# Nanobody substitutions at a helix and loop of polynucleotide kinase

This site on polynucleotide kinase from Actinomycetes poses a mixed chemical problem. Small side chains and exposed backbone lie among charged residues, so a binder must cover nonpolar surface while compensating the polar groups it removes from water. The binder here is a nanobody (VHH). All structures and binding outcomes are computed, and none comes from an assay.

Target sequence: MTDQPKPRTISVDFDGVIHAYTRGWHDGTIYDPSVPGAIETLAEMQRTFAVVVHTTRDADTVAGWLCARGLNAIPDHRTDRVFWNERETILVSNRKIASLAYIDDRAIKFTSWDQARADIEDLT

Starting nanobody: QLQLVESGGGLVQAGGSLRLSCTASGSMGNAGWFRQGPGKEREFVAVIQRDGGMTYYVDSVKGRFTISRDNAKNTLYLQMNSLKSEDTAVYYCAAVPVGVLGQEYWGKGTRVTVSS

Structure prediction before any mutation:
Amino acid sequence: MTDQPKPRTISVDFDGVIHAYTRGWHDGTIYDPSVPGAIETLAEMQRTFAVVVHTTRDADTVAGWLCARGLNAIPDHRTDRVFWNERETILVSNRKIASLAYIDDRAIKFTSWDQARADIEDLT
Amino acid sequence: QLQLVESGGGLVQAGGSLRLSCTASGSMGNAGWFRQGPGKEREFVAVIQRDGGMTYYVDSVKGRFTISRDNAKNTLYLQMNSLKSEDTAVYYCAAVPVGVLGQEYWGKGTRVTVSS
């Protein structure tokens, strides 16, 4: 009967975006609180978008950390996942999931290779 | 605003069992257990969602620990079986109030010591 289109996906980095991460990796623990507004914004976003939290950290640990703060998050245990198109459930993944956009504090927004090269030089 | 009190910690032999309880002063949303071992930072152990009862565990405790809750009693449990020396830690209860995001509350912890 109803053929509802799948939600578009937004991927959100964990450290520096959701986790304040003021001391870098440190001892590998999640030692800071959330960035102000992060938890509430994720909860709002997941109503209309499929939301992925992408991280190099253990997915169960990050999902547990998010759930302890009231979110509906699950760890990605698949080794071959490319898509996440579900509302109301945040996927925590170590994989790059096909996404409309990425929220990441360590990005170079691409406009051309000349621009990207210049931006990379500014990092050195 | 949410007060959490852990109990059930103690000294136990390796291979033994303990059951931790956490009583909340009000209704808990999602709730979980974390632990801090000697010389370590606090780490995730287990979480249970209020709705649907979905649970997740850190890999090192899967198959040995079981998280559960009794919403009528505002109580969270952690059944710990086949205990190992590396499970020695202070165990902390964490929960958000129902309908609240990002403002988790913590208990003061209960000490678990696993002797060889």

Numbering is sequential along each chain and follows no antibody scheme. Each design makes one nanobody substitution in the current lead, and is carried forward only where stated.

## Glu104Asp

Glu104, in the third binding loop (CDR3), lies against target Arg69 and forms a salt bridge with it. With aspartate, predicted affinity falls sharply. Asp104 only grazes target Ala68 and Arg69. The charge is unchanged, but a side chain one methylene shorter probably cannot reach its partner.

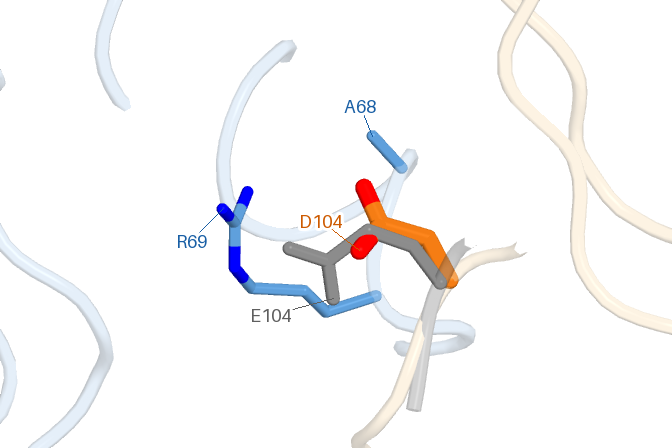
Glu104Asp beside target Ala68 and Arg69, with the old side chain gray, the new one orange and target residues blue. The close-ups each come from a single predicted structure, whose polar contacts are dashed; the discussion ignores those that don't recur across predictions.

## Gln49Leu

In CDR2, Gln49 contacts target Cys67 and hydrogen-bonds to target Asn72. Leucine is predicted to improve binding, and this design becomes the current lead. Leu49 gives up the hydrogen bond but stays against Cys67, suggesting that a nonpolar neighbor for the cysteine is worth more than that polar link.

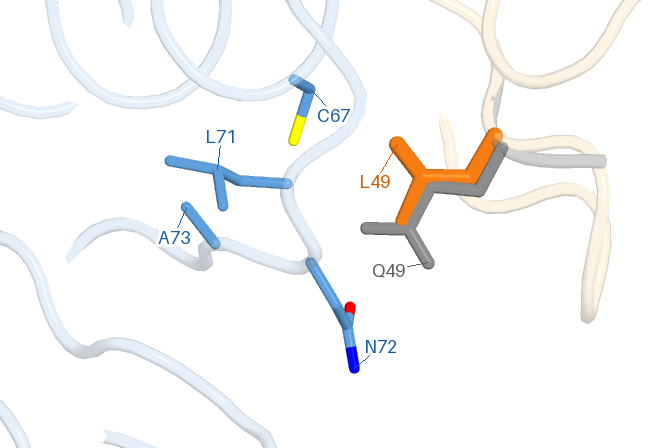
Gln49Leu with target Cys67, Leu71, Asn72 and Ala73.

## Asn30Asp

Asn30, in CDR1, touches target Cys67 and hydrogen-bonds to the backbone of target Cys67 and Leu71. Aspartate is strongly disfavored by the calculation. No reliable binding geometry emerges, so its contacts are unknown. Plausibly, the asparagine amide donates hydrogen bonds to backbone carbonyls that a carboxylate would repel.

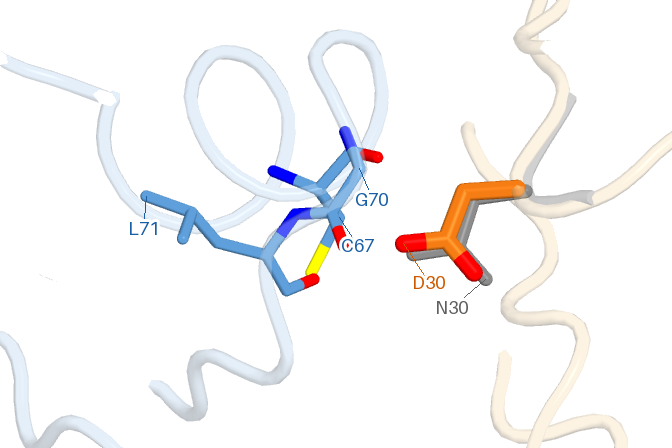
Asn30Asp superimposed on the earlier design's pose, with target Cys67, Gly70 and Leu71.

## Gly102Tyr

Gly102 of CDR3 shares a backbone-to-backbone hydrogen bond with target Arg69. The tyrosine design scores below the current lead. Tyr102 reaches target Ile39 and Glu40 but loses that bond, while binder Leu101 and Glu104 lose packing against target Leu71 and Arg69, respectively. Accommodating the ring appears to displace the loop.

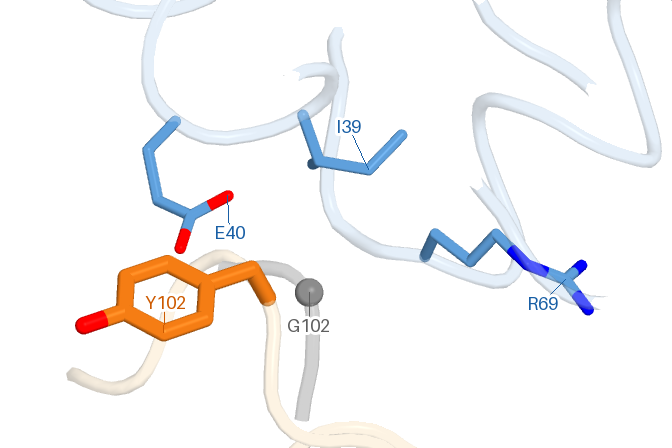
Gly102Tyr with target Ile39, Glu40 and Arg69.

## Val100Asp

Val100, also in CDR3, makes only marginal contact with target Gly70. The modelled interface deteriorates greatly with aspartate. Asp100 finds no stable partner, and binder Val96 and Leu101 lose contact with target Gly70 and Leu71, respectively. The cost may therefore be indirect, arising from a change in loop shape.

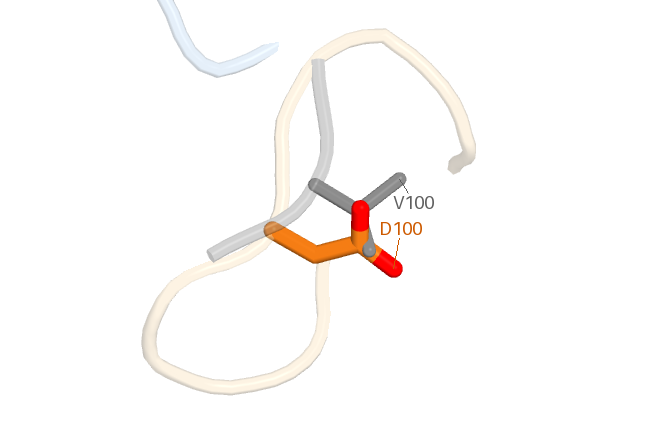
Val100Asp, with no target residue near enough to be drawn.

## Gly102Gln

Glutamine replaces Gly102, whose backbone bonds to that of target Arg69. Predicted affinity falls steeply. Gln102 keeps the bond, adds another to target Ser34 and touches target Ile39, although binder Glu104 loses its packing against Arg69. The added contacts may fail to repay the strain of fitting a side chain here.

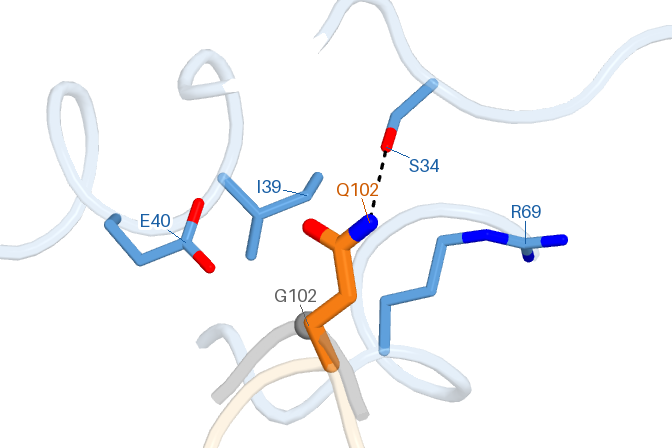
Gln102 in place of Gly102, with target Ser34, Ile39, Glu40 and Arg69.

## Leu49Phe

Leu49 rests against target Cys67. With phenylalanine, the design scores far below the current lead. The ring touches target Cys67 and Asn72, but binder Val96 loses target Gly70, and binder Leu101 loses target Ala43 and Leu71. The larger group probably shifts the nanobody enough to unseat CDR3.

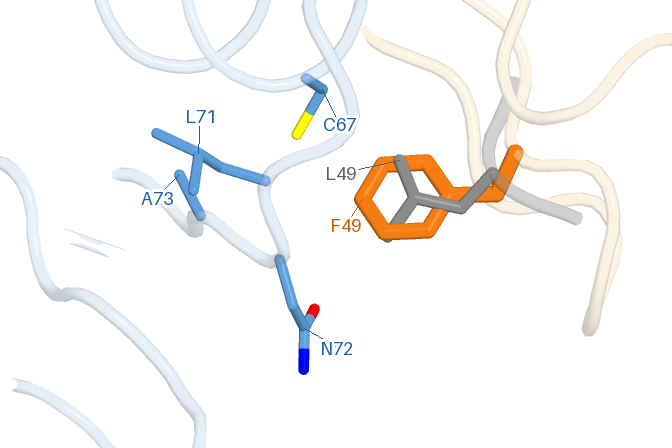
Leu49Phe with target Cys67, Leu71, Asn72 and Ala73.

## Val96Leu

Val96, early in CDR3, lies against target Arg69 and Gly70. Leucine leaves predicted binding essentially unchanged, so valine stays. Leu96 retains only the Arg69 contact, while binder Leu101 exchanges target Leu71 for Ile39. The position seems to tolerate a slightly larger aliphatic group without benefiting.

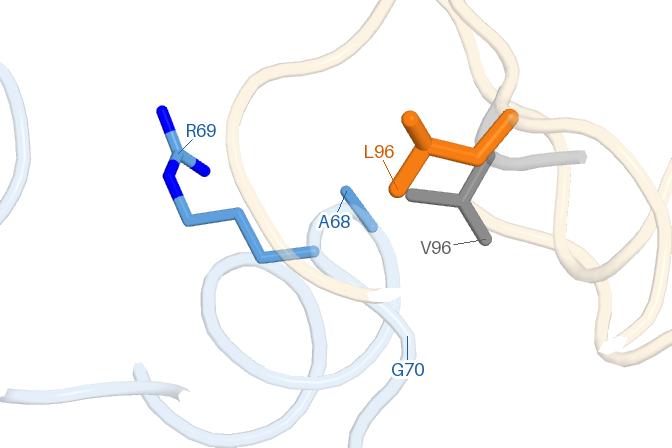
Val96Leu with target Ala68, Arg69 and Gly70.

## Glu104Asp with Leu49 present

Glu104, packed against and salt-bridged to target Arg69, is now shortened in the lead that carries Leu49. The substitution is predicted to impair binding severely. Asp104 again scarcely reaches target Ala68 and Arg69. Binder Asn30 also loses its bond to target Leu71, and CDR3 loses its Val96 contact with target Gly70 and its Leu101 contact with target Ala43. The salt bridge may help hold these neighbors in place.

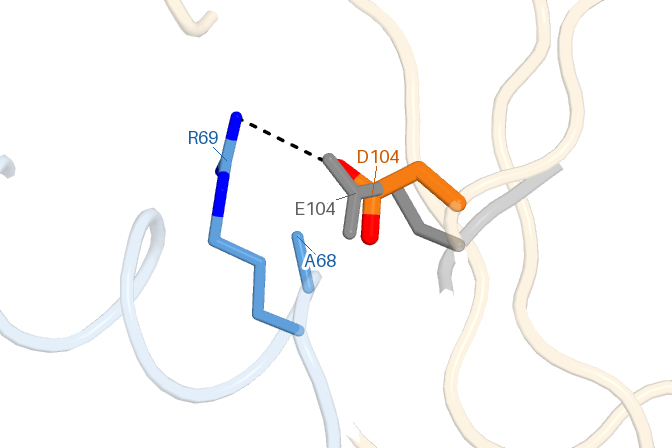
Glu104Asp with target Ala68 and Arg69.

## Leu101Ile

Leu101 of CDR3 sits against target Ala43, on a helix, and target Gly70 and Leu71, in a loop. Isoleucine is favored by the calculation and joins Leu49 in the current lead. Ile101 touches the same residues, while binder Asn30 and Glu104 lose packing against target Cys67 and Arg69, respectively. These contacts do not explain the gain, though the β-branched side chain may fit better or steady the loop.

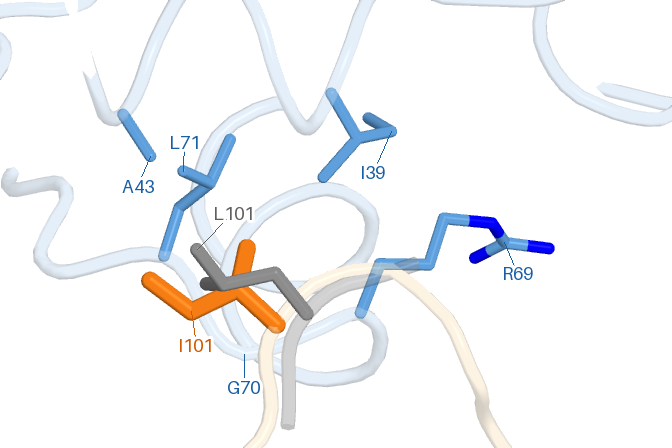
Leu101Ile with target Ile39, Ala43, Arg69, Gly70 and Leu71.

## Val47Ile

At the edge of CDR2, Val47 covers Gly64, Cys67 and Ala68 on a target helix. The isoleucine design scores about level with the current lead and is not kept. Ile47 covers the same residues. Changes elsewhere appear to cancel: binder Glu41 gains a hydrogen bond to target Asp27, for example, while binder Ile101 loses target Leu71.

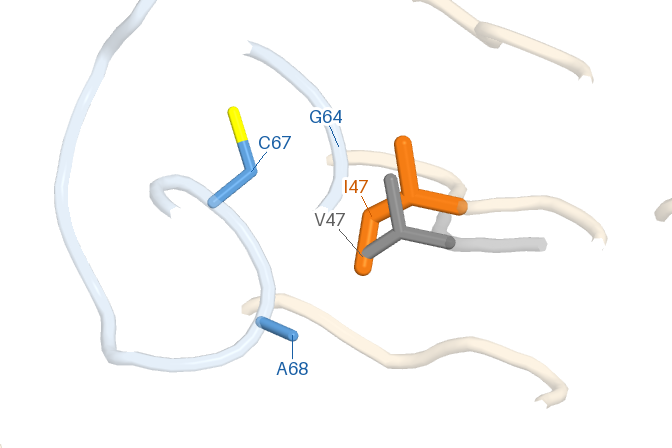
Val47Ile with target Gly64, Cys67 and Ala68.

## Gly102Tyr with Ile101 present

Gly102, still bonded to the backbone of target Arg69, is changed to tyrosine beside Ile101. The calculation strongly disfavors this design. Tyr102 loses the bond and spreads over target Ile39, Glu40, Ala43, Gly70 and Leu71, while binder Ile101 loses Ala43, Gly70 and Leu71. The ring apparently takes over its neighbor's site.

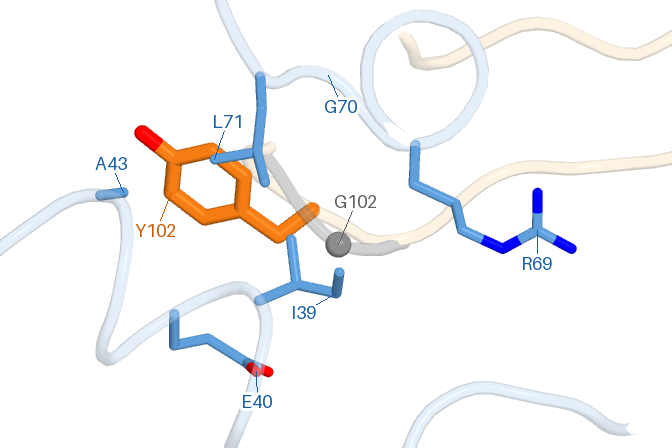
Gly102Tyr with target Ile39, Glu40, Ala43, Arg69, Gly70 and Leu71.

## Gly102Ser

Serine adds a small side chain at Gly102, the backbone partner of target Arg69. Predicted affinity falls. Ser102 preserves the bond, touches target Ile39 and Glu40, and hydrogen-bonds to Glu40, while binder Ile101 also gains Ile39. The contacts do not account for the decline, but the loop may need a backbone conformation that glycine adopts most easily.

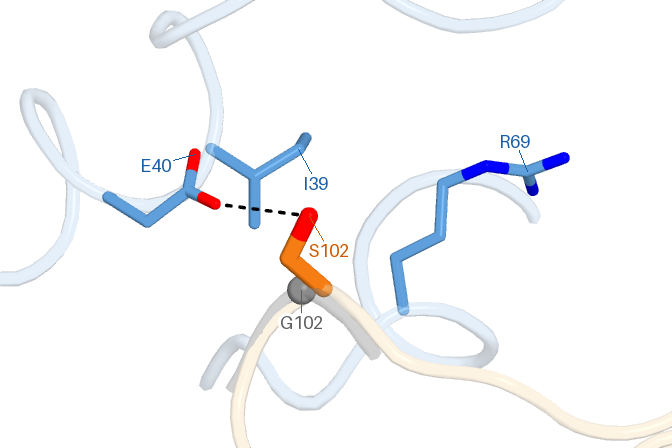
Gly102Ser with target Ile39, Glu40 and Arg69.

## Ile101Trp

Ile101 occupies the patch formed by target Ala43, Gly70 and Leu71. With tryptophan, the modelled interface deteriorates sharply. Trp101 keeps these partners and adds a hydrogen bond to the Gly70 backbone, so lost contacts are not the explanation. The indole may be too bulky to sit there without strain.

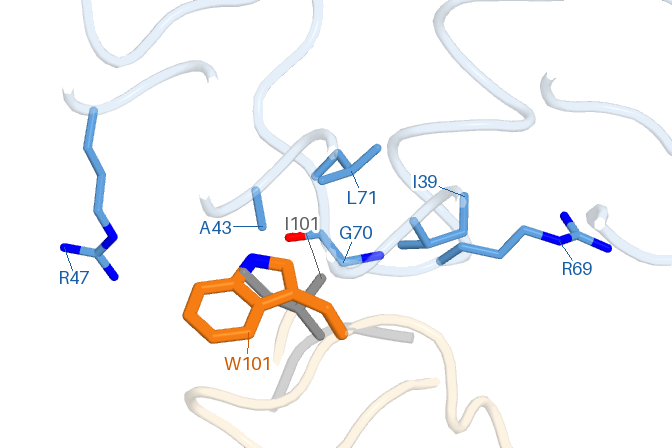
Ile101Trp with target Ile39, Ala43, Arg47, Arg69, Gly70 and Leu71.

## Glu104Leu

In the current lead, Glu104 engages target Arg69 through its salt bridge. Leucine causes a large fall in predicted affinity. Leu104 lies against the arginine but cannot pair with its charge, and binder Val96 loses target Gly70. Together with the aspartate designs, this suggests that both charge and reach matter.

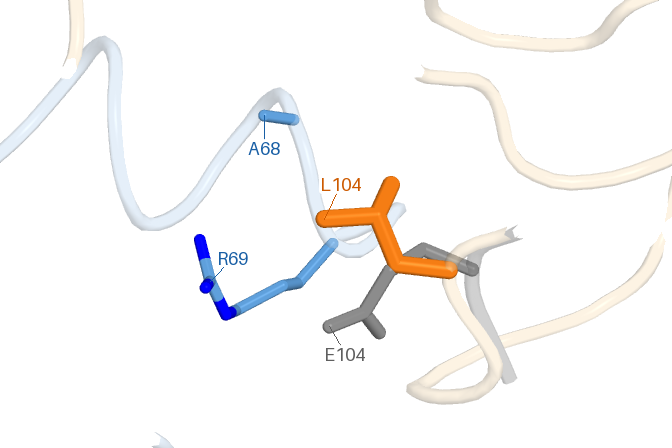
Glu104Leu with target Ala68 and Arg69.

## Tyr56Met

Tyr56, on the strand leaving CDR2, contacts target Gly64, Cys67 and Pro75 and hydrogen-bonds to the backbone of target Ala73. Methionine makes no appreciable difference to predicted binding, and tyrosine is retained. Met56 loses the bond but keeps the packing and adds target Ala63, while binder Met54 gains target Ile74. The extra nonpolar contact may offset the lost bond.

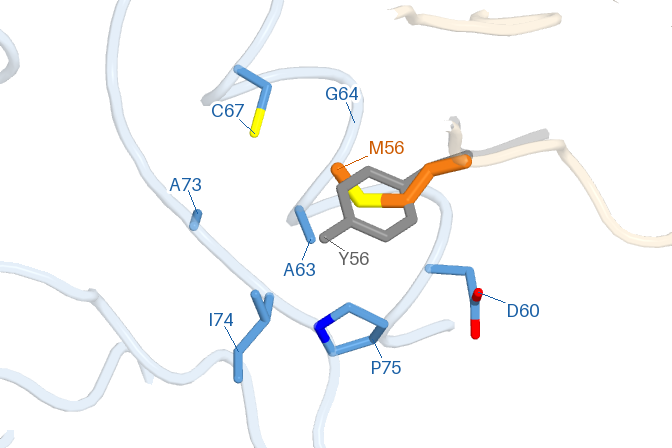
Tyr56Met with target Asp60, Ala63, Gly64, Cys67, Ala73, Ile74 and Pro75.

## Tyr56Phe

Phenylalanine removes the hydroxyl from Tyr56, which bonds to target Ala73 and lies over target Gly64, Cys67 and Pro75. The substitution is predicted to impair binding. Phe56 touches target Ala63, Ala73, Ile74 and Pro75 but leaves Gly64 and Cys67, and binder Glu41 loses target His26. Since methionine also forgoes the hydrogen bond without penalty, the shifted packing is the likelier cause.

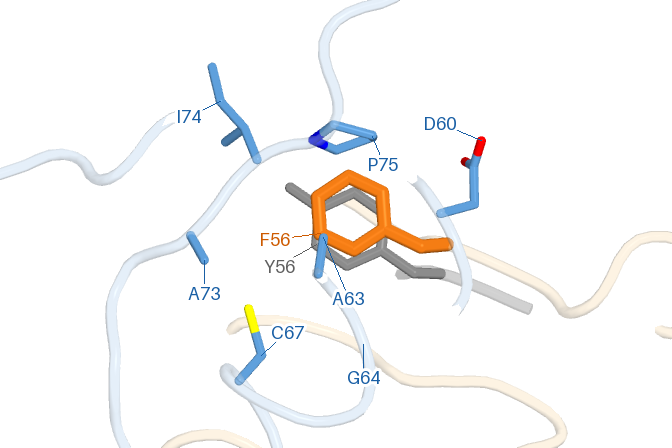
Tyr56Phe with target Asp60, Ala63, Gly64, Cys67, Ala73, Ile74 and Pro75.

## Gly102Leu

Leucine places an aliphatic group at Gly102, which meets target Arg69 backbone to backbone. This design scores far below the current lead. Leu102 keeps the bond and contacts target Ile39 and Glu40, but binder Ile101 loses target Ala43 and Leu71. Aromatic, polar and aliphatic replacements are all disfavored, consistent with a loop geometry suited to glycine.

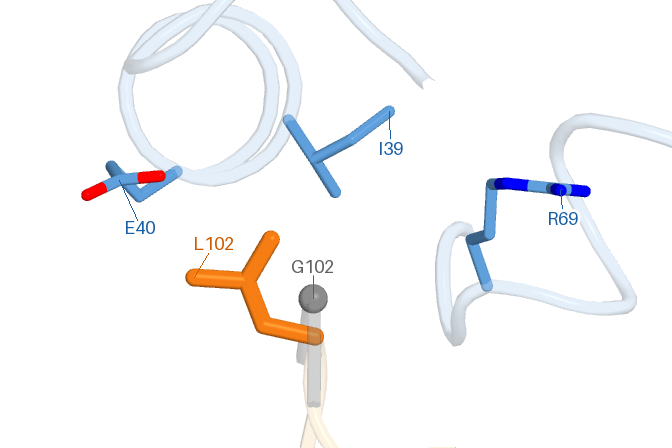
Gly102Leu with target Ile39, Glu40 and Arg69.

## Val100Tyr

Val100, which just brushes target Gly70, is replaced by tyrosine. The modelled interface deteriorates severely. Tyr100 makes similarly little contact, and binder Val96 loses Gly70, as it does with Asp100. Direct contacts explain little here, and valine may instead support the shape of CDR3.

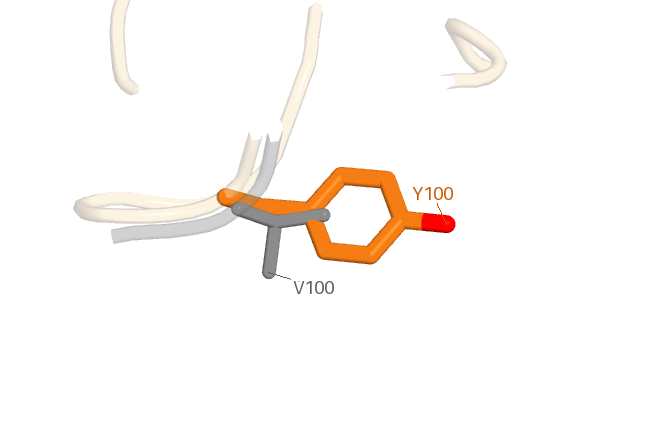
Val100Tyr, with no target residue close enough to appear.

## The final design: Gln49Leu and Leu101Ile

The best design carries Gln49Leu and Leu101Ile. It scores far above the starting nanobody, and its interface is predicted with confidence.

Final nanobody: QLQLVESGGGLVQAGGSLRLSCTASGSMGNAGWFRQGPGKEREFVAVILRDGGMTYYVDSVKGRFTISRDNAKNTLYLQMNSLKSEDTAVYYCAAVPVGVIGQEYWGKGTRVTVSS

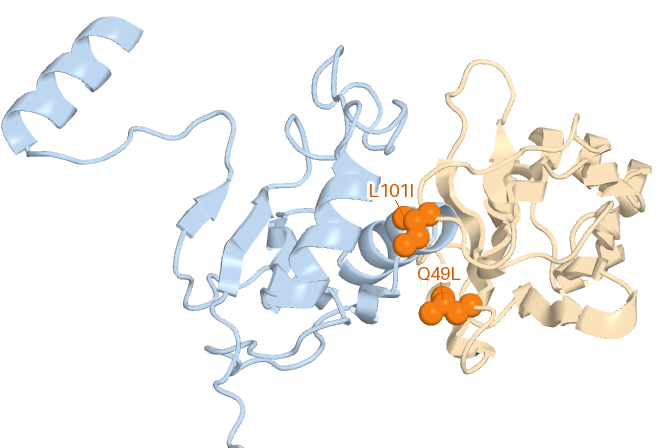
The final complex, with the target pale blue, the binder pale orange and the side chains from Gln49Leu and Leu101Ile as orange spheres.

## What this target wants from a binder

The predictions favor close nonpolar packing along the target helix from Thr61 to Arg69, supplied by binder Phe34, Phe44, Val47, Leu49, Tyr56 and Val96. Medium-sized aliphatic groups do best at the two improved positions: leucine at 49 against target Cys67, and isoleucine at 101 against target Ala43, Gly70 and Leu71. Isoleucine at 47, methionine at 56 and leucine at 96 are tolerated without gain.

Around this core, the calculation favors precise polar partners: Asn30 for the backbone of target Cys67 and Leu71, Gly102 for the backbone of target Arg69, and the long acidic side chain of Glu104 for that arginine's charge. Binder Glu41 and Lys62 form modelled salt bridges with target Arg23 and Asp60, respectively, though no substitution tests their value.

The predictions argue against large aromatics at binder positions 49 and 101, aspartate at 30, phenylalanine at 56, a shorter acid or a nonpolar residue at 104, and every side chain tried at 102. They also favor keeping Val100, despite its minimal contact. At this site, extra contacts often accompany lower predicted affinity, and preserving the fit of CDR3 appears to matter more.